Designing an antibody against 6-carboxy-5,6,7,8-tetrahydropterin synthase

The target is 6-carboxy-5,6,7,8-tetrahydropterin synthase from Candidatus Thioglobus, or possibly one domain of it.

Target sequence: MFVLKIVTDFASAHSLRDYPGDCSRLHGHNWQVEMLVASKVLDDTGMAIDFREIKKQTKEVVKRLDHQYLNDVAPFDKLNPTAENIAKYFFEEVGKLINTNDVRVKEVTIWETLRASVTYSED

The binder is an antibody Fv, with each chain numbered sequentially.

Starting design: VH: EVQLVESGGGLVQPGGSLRLSCAASGFTISKFTIHWVRQAPGKGLEWVASIALNLRLISYADSVKGRFTISADTSKNTAYLQMNSLRAEDTAVYYCARFRFRSSDDDDDDDDEYGAYWGQGTLVTVSS VL: DIQMTQSPSSLSASVGDRVTITCRASQSDLFQVAWYQQKPGKAPKLLIYSASRLQSGVPSRFSGSRSGTDFTLTISSLQPEDFATYYCQQNDLDETTFGQGTKVEIK

Modelled complex:
């Protein structure tokens, strides 16, 4: 099994509904997205999936959130835009774009800061 | 082409007011954070204020809180800095600027959404 | 508030010298640090973004690096045109912080 990793980023603001503490106030982050994609097979060129394709599709999801107040952007207009829910969102939405029988999103890590991250996977 | 042009600088007495403008072209200001950065004669760069309309974020340096107000008019694609209760230490060249940098080495360098863009600056002199 | 403590405040060096300027951030969780060159009467010019990436059109003698909260600008072989003041910058969504500057003088 081969695991491919790409890293990208976006900038957005959020506020956490019904949260007791400073995170309930509007604030922003430069979010870092780590996307791990697993493949069981290689193609005729010896490649599992092109890094550029993973990066391209991850950025399509990034464009939905980038430079936005997340609480105005579906599904975060209803779901709290926590790092946990953002990680799951990327897992599911990028999975819709790239998953096949042989290729799947393995996990997504969302960094709020250089020292704080959440990883979502479905193992 | 991304451009920022400041205007509205001049001589003003202590306690007075002045309004600076930052006219943007080549991009939509609501999609970016616009900063005011000042530099007193012979001194370093000091961040003053920022506005990010789509992010709903406005921030001020402690040295100007309560005296300065940043705003923007999307129909004119222009940011403003209203400066009240001016003091001698507010004497500086005022730049408007747009900063955004990638955190990873994964993309082409031709994207105008990233980089540092500065205006030419406008001088504010606070003197009796 | 994030502080950027830049050192040294000034330095003198000869053409060909290796020059190192440092910034220390007061917080450890920052993605975006930039370095600028400023000559008298001009707006700052971006040299390095995201701690270590060279801006297009900037000579390769300039480089940047990070170690935790410590950020470094290096000029590998100082040239006469590198006489200027240099600033580090921490950039966040809604605010930014500059170091106090380092004046580089050619001996």
């Amino acid at each position: 099994m081969f695991v491919l990793k790409i890293v990208t980023d976006f900038a957005s603001a959020h506020s956490l509904r019904d949260y007791p503490g400073d995170c309930s106030r509007l604030h922003g982050h430069n979010w870092q997205v780590e996307m791990l994609v697993a493949s069981k097979v290689l193609d005729d060129t010896g490649m599992a999936i092109d890094f550029r394709e993973i990066k391209k599709q991850t950025k399509e999801v990034v464009k939905r959130l980038d430079h936005q107040y997340l609480n105005d952007v579906a599904p975060f207009d209803k779901l709290n835009p926590t790092a946990e829910n953002i990680a799951k969102y990327f897992f599911e939405e990028v999975g819709k774009l790239i998953n096949t029988n042989d290729v799947r999103v393995k996990e997504v890590t969302i960094w709020e800061t250089l020292r704080a991250s959440v990883t979502y996977s479905e193992d | 082409e991304v451009q920022l042009v400041e205007s509205g600088g001049g001589l003003v007495q202590p306690g007075g007011s002045l309004r600076l403008s930052c006219a943007a072209s080549g991009f939509t200001i609501s999609k970016f954070t616009i900063h005011w950065v000042r530099q007193a004669p012979g001194k370093g760069l000091e961040w003053v204020a920022s506005i990010a309309l789509n992010l709903r974020l406005i921030s001020y340096a402690d040295s100007v809180k309560g005296r300065f107000t940043i705003s923007a008019d999307t129909s004119k694609n222009t940011a403003y800095l209203q400066m009240n209760s001016l003091r001698a230490e507010d004497t500086a060249v005022y730049y408007c600027a747009r900063f955004r940098f990638r955190s990873s080495d994964d993309d082409d360098d031709d994207d105008d959404e990233y980089g540092a863009y500065w205006g030419q600056g406008t001088l504010v002199t606070v003197s009796s | 508030d994030i502080q950027m403590t830049q050192s040294p405040s000034s330095l003198s060096a000869s053409v060909g010298d290796r020059v190192t300027i440092t910034c220390r951030a007061s917080q450890s969780d920052l993605f975006q640090v930039a370095w600028y060159q400023q000559k008298p009467g001009k707006a700052p010019k971006l040299l390095i973004y995201s701690a270590s990436r060279l801006q297009s059109g900037v000579p390769s003698r300039f480089s940047g690096s990070r170690s935790g909260t410590d950020f470094t600008l290096t000029i590998s072989s100082l040239q006469p045109e590198d006489f200027a003041t240099y600033y580090c910058q921490q950039n966040d969504l809604d605010e930014t912080t500059f170091g106090q500057g380092t004046k580089v003088e050619i001996k």

The site spans target strands (including D9, S12 and N30), loops (including L26 and D66 to Y69) and helices (K55, K59, D72). Binder residues are marked VH or VL; all others belong to the target. Every structure here, and every verdict on binding, comes from computation and not from measurement. Each step modifies the incumbent, the best design so far.

Step 1. What follows from VH L to M at position 55 and VL N to H at position 91? VH L55, in CDR-H2, rests against S12, A13, H67 and Q68; VL N91 has no lasting contact.

Prediction: Computed binding goes up, and both changes enter the incumbent. VH M55 trades A13 for A11, while VL H91 stays clear of the target. Flexible methionine may fit this surface better, though neither change is tested alone.

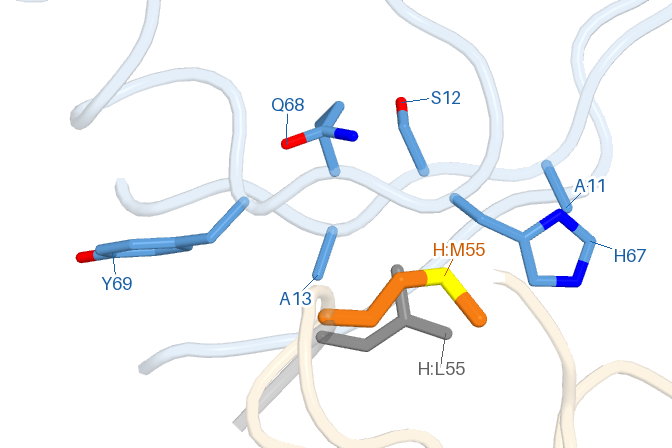
VH L55M (old side chain gray, new orange) beside target A11 to A13 and H67 to Y69 (blue). Each close-up shows one of several predicted models, with close polar atoms joined by dashes; only those that persist from model to model count as bonds in the text.

Step 2. What about VH N to R at position 54 and R to F at position 102? VH N54 shares a backbone hydrogen bond with Y69, and VH R102, in CDR-H3, bonds to the D9 backbone.

Prediction: The pair ranks worse. VH R54 keeps its bond and adds Q68, while VH F102 lies against D9 and N30. Losing the hydrogen bond to D9 may be the cost.

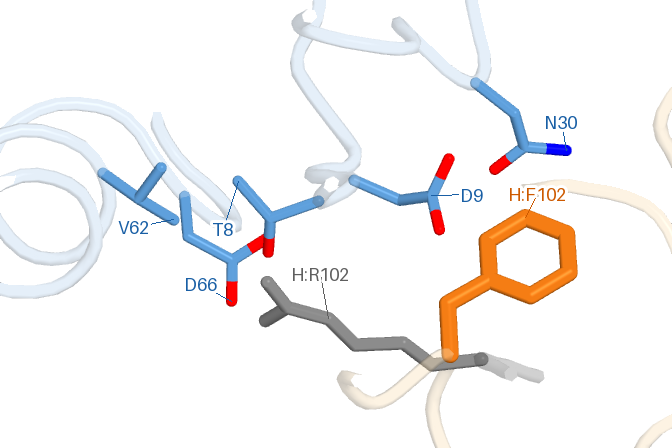
VH R102F with target T8, D9 and N30.

Step 3. How does VH K to N at position 31 fare? This CDR-H1 lysine only grazes H67.

Prediction: Computed binding holds steady, and the incumbent stays. VH N31 gains a backbone hydrogen bond to H67, apparently worth little.

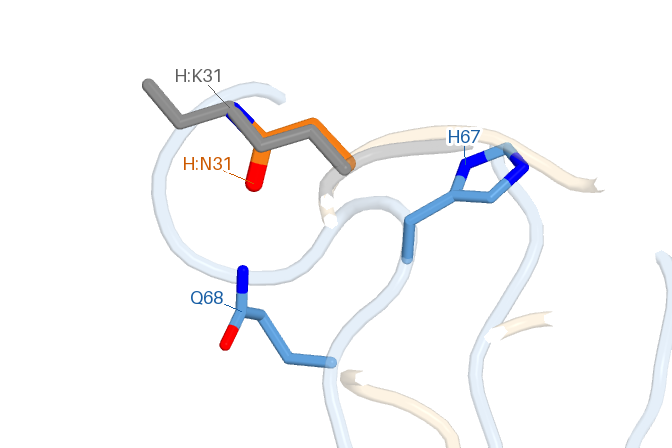
VH K31N with target H67 and Q68.

Step 4. What does VH D to Y at position 106 do? The aspartate lies against K55 and forms a salt bridge with it.

Prediction: The design ranks about level and is set aside. VH Y106 has no lasting contact, so the bridge seems dispensable, perhaps because neighboring aspartates keep the loop acidic.

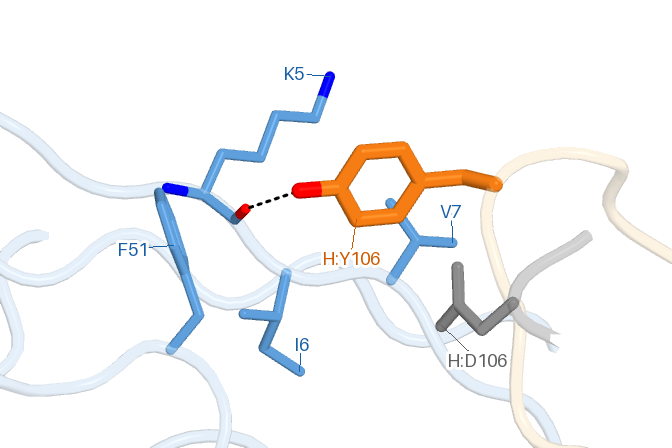
VH D106Y near target K5 to V7 and F51, with the old binder overlaid on the new pose.

Step 5. What comes of VL F to W at position 31 and L to T at position 93? VL F31 brushes N30, and VL L93, in CDR-L3, covers A11, G28, H29 and N30.

Prediction: This is expected to be a weaker binder. VL W31 reaches L114, but VL T93 comes off the target and VL D92 loses its hydrogen bond to N30. Threonine may be too small and polar to replace leucine here.

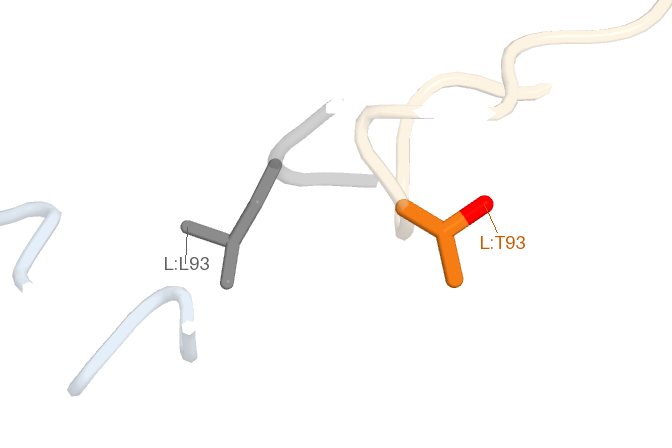
VL L93T, with the old binder overlaid on the new pose and no target residue near enough to draw.

Step 6. How do VH R to K at position 100 and VL F to N at position 31 compare? VH R100 has no lasting contact, and VL F31 just skims N30.

Prediction: They come out ahead, and both join the incumbent. VH K100 forms a salt bridge with D66, while VL N31 makes no steady contact. The bridge plausibly explains the gain, even with acidic VH E113 now near D66, but the VL change could contribute.

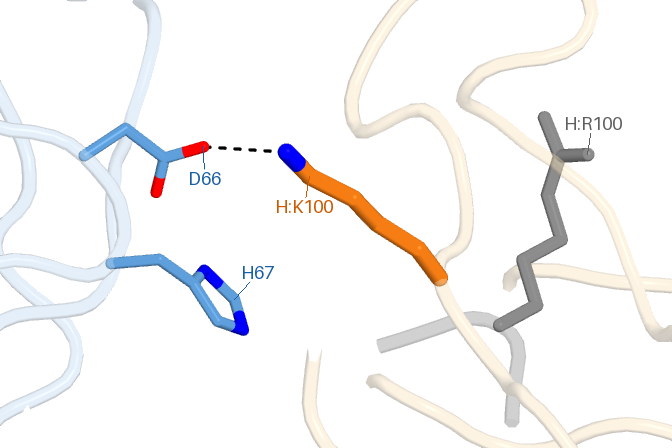
VH R100K with target D66 and H67.

Step 7. What happens with VH S to V at position 104 and D to G at position 108? Neither touches the target consistently.

Prediction: Computed binding goes down. VH V104 meets V7 and T8, and VH G108 stays free. Other CDR-H3 contacts form, but the VH K100 bridge to D66 and the VH S103 bond to D9 vanish, suggesting an unfavorable loop rearrangement.

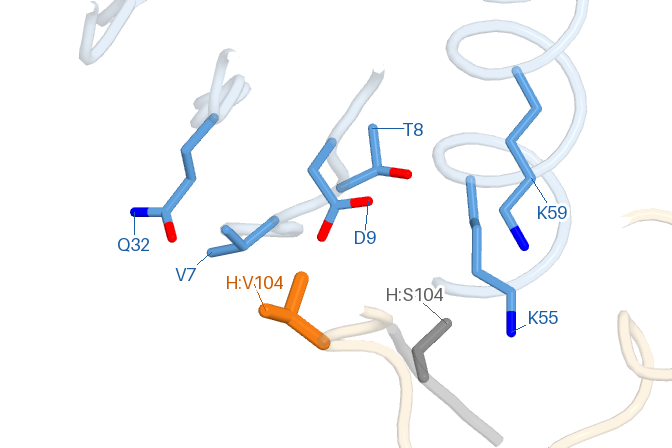
VH S104V with target V7 to D9, K55 and K59.

Step 8. And VH K to L at position 100? The lysine pairs with D66.

Prediction: The design ranks worse. Uncharged VH L100 cannot form the bridge and merely brushes H67. Since arginine made no steady contact either, both charge and placement probably matter.

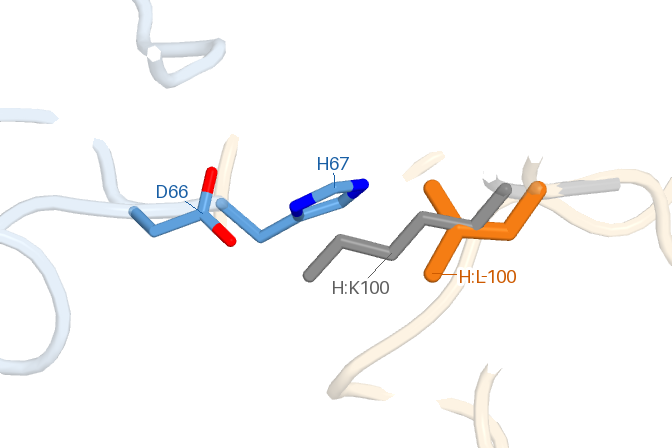
VH K100L with target D66 and H67.

Step 9. What is the effect of VH R to Y at position 56? This CDR-H2 arginine lies along L26 and Y69 and forms a salt bridge with D72.

Prediction: Computed binding is about the same, so arginine stays. VH Y56 preserves the packing and hydrogen-bonds to D72, suggesting that positive charge is optional.

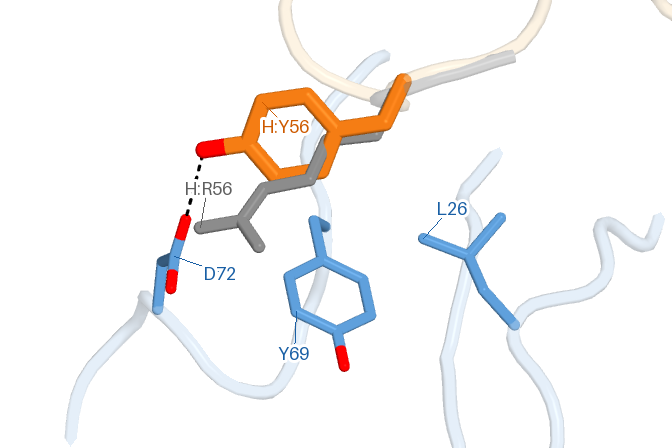
VH R56Y with target L26, Y69 and D72.

Step 10. What about VH R to F at position 56 with VL L to F at position 93? The arginine contacts L26, Y69 and D72; the leucine covers G28 to N30.

Prediction: The pair draws level with the incumbent, which stays. VH F56 retains L26 and Y69 without bonding to D72, and VL F93 keeps the leucine's contacts and adds A11. Nonpolar bulk seems sufficient at both positions, unless the changes offset each other.

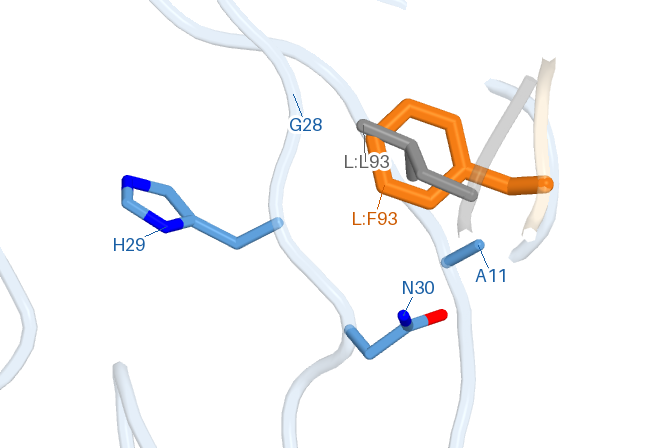
VL L93F with target A11 and G28 to N30.

Step 11. How does VH S to T at position 104 fare? The serine has no steady partner.

Prediction: The ranking hardly moves, and serine stays. VH T104 only grazes V7 and D9, probably too lightly to matter.

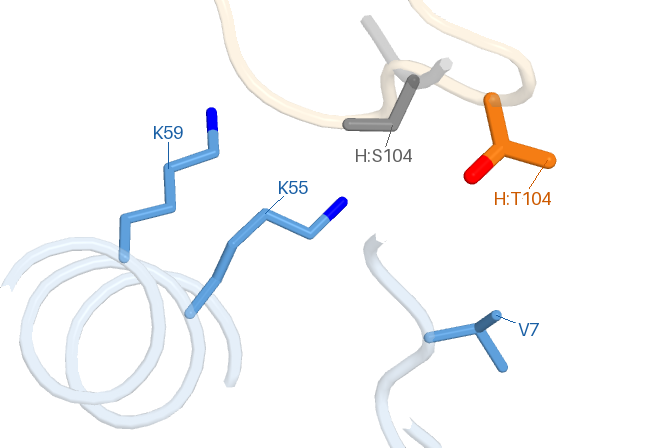
VH S104T with target V7, K55 and K59.

Step 12. What follows from VH N to S at position 54 and M to F at position 55? VH N54 bonds backbone to backbone with Y69, and VH M55 sits among A11, S12, H67 and Q68.

Prediction: Computed binding falls sharply. The binder cannot be placed reliably, so no contacts explain the drop. A rigid ring may crowd the methionine's space, or serine may alter the loop.

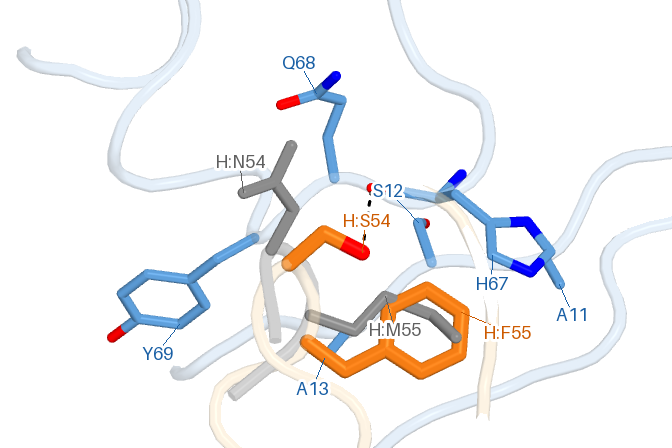
VH N54S and M55F with target A11 to A13 and H67 to Y69.

Step 13. What do VL D to T at position 92 and L to D at position 93 do? VL D92 hydrogen-bonds to N30, and VL L93 lies over G28 to N30.

Prediction: They come out behind. VL T92 scarcely reaches N30, and VL D93 touches only A11. The lost bond, the lost nonpolar cover or both may be responsible.

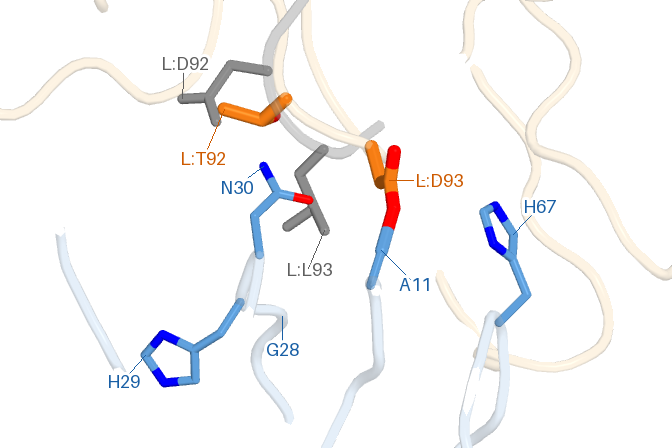
VL D92T and L93D with target A11 and G28 to N30.

Step 14. What about VH R to D at position 56? The arginine rests on L26 and Y69 and pairs with D72.

Prediction: This is expected to be a far weaker binder. VH D56 retains only L26. Given that aromatic rings are tolerated, the likely causes are lost packing on Y69 and an acid placed toward D72, more than the missing bridge.

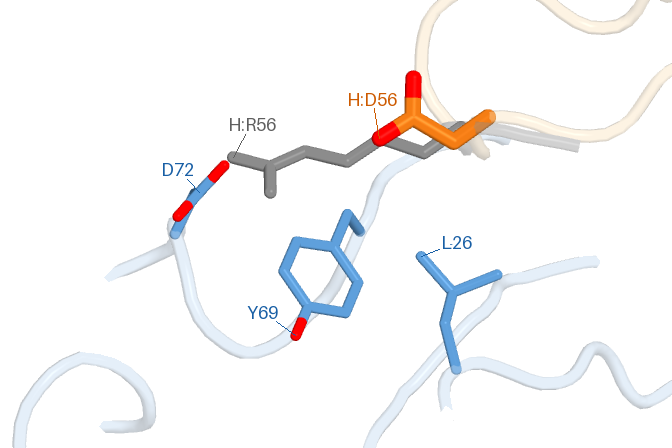
VH R56D with target L26, Y69 and D72.

Step 15. How do VH D to E at position 105 and VL D to G at position 29 compare? VH D105 brushes K55, and VL D29, in CDR-L1, forms a salt bridge with R115.

Prediction: Computed binding is essentially unchanged, and neither is kept. VH E105 has no lasting contact, and VL G29 skims L114. The R115 bridge appears to contribute little.

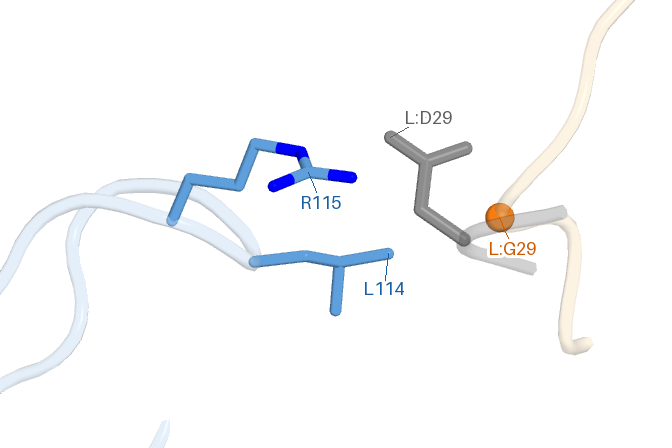
VL D29G with target L114 and R115.

Step 16. What comes of VH S to I at position 103? The serine hydrogen-bonds to D9.

Prediction: Computed binding goes up, making this the incumbent. VH I103 spreads across D9, N30 and Q32, while VH R102 gains bonds to T8 and D9, including a salt bridge. Isoleucine probably covers the strand surface better and helps position its neighbor.

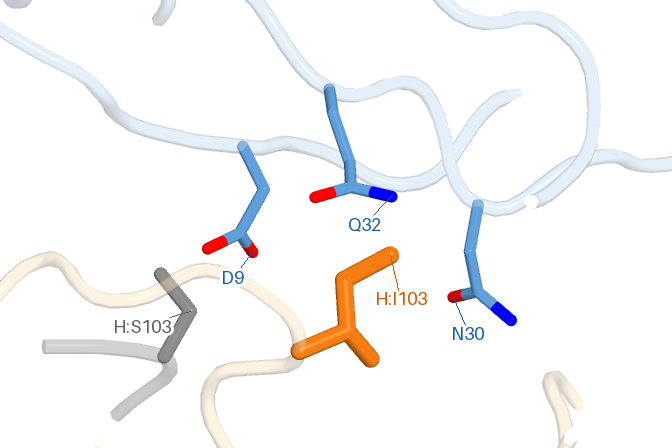
VH S103I with target D9, N30 and Q32, the old binder overlaid on the new pose.

Step 17. What does VL L to N at position 93 do? The leucine covers G28, H29 and N30.

Prediction: The design ranks worse. VL N93 bonds to the H29 backbone but gives up the packing, and VL D92 loses its bond to N30. This lone change supports a preference for nonpolar bulk here.

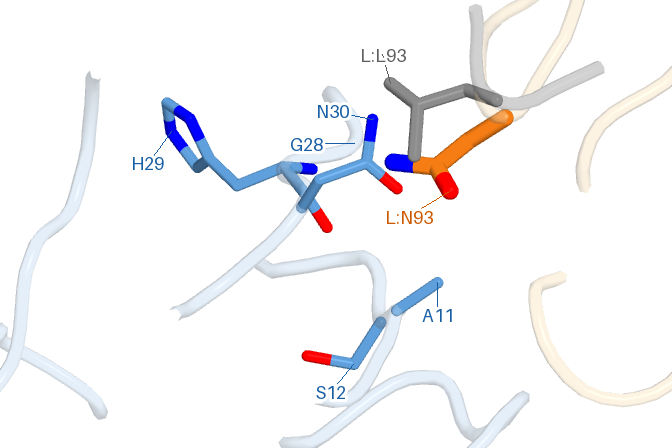
VL L93N with target A11, S12 and G28 to N30.

The best design is the one from step 16, with far stronger predicted binding than the start and a confidently modelled interface. It carries VH M55, K100 and I103 and VL N31 and H91.

Final design: VH: EVQLVESGGGLVQPGGSLRLSCAASGFTISKFTIHWVRQAPGKGLEWVASIALNMRLISYADSVKGRFTISADTSKNTAYLQMNSLRAEDTAVYYCARFKFRISDDDDDDDDEYGAYWGQGTLVTVSS VL: DIQMTQSPSSLSASVGDRVTITCRASQSDLNQVAWYQQKPGKAPKLLIYSASRLQSGVPSRFSGSRSGTDFTLTISSLQPEDFATYYCQQHDLDETTFGQGTKVEIK

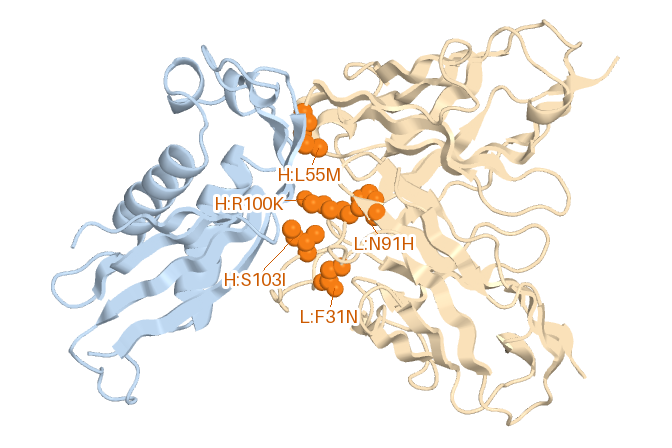
The final complex, with the target pale blue, the binder pale orange and changed side chains as orange spheres.

In CDR-H2, the predictions favor a backbone bond from VH 54 to Y69, methionine at VH 55 against S12, H67 and Q68, and arginine or an aromatic ring at VH 56 over L26 and Y69. In CDR-H3, they favor lysine at VH 100 for D66, and isoleucine at VH 103 on the strands, with VH R102 bonding to D9. In CDR-L3, they favor leucine or phenylalanine at VL 93 over G28 to N30, beside VL D92 bonding to N30.

The salt bridges to K55 and R115 look optional. The predictions argue against small polar residues at VL 93, leucine at VH 100 and, most strongly, aspartate at VH 56 or the combination of VH S54 and F55.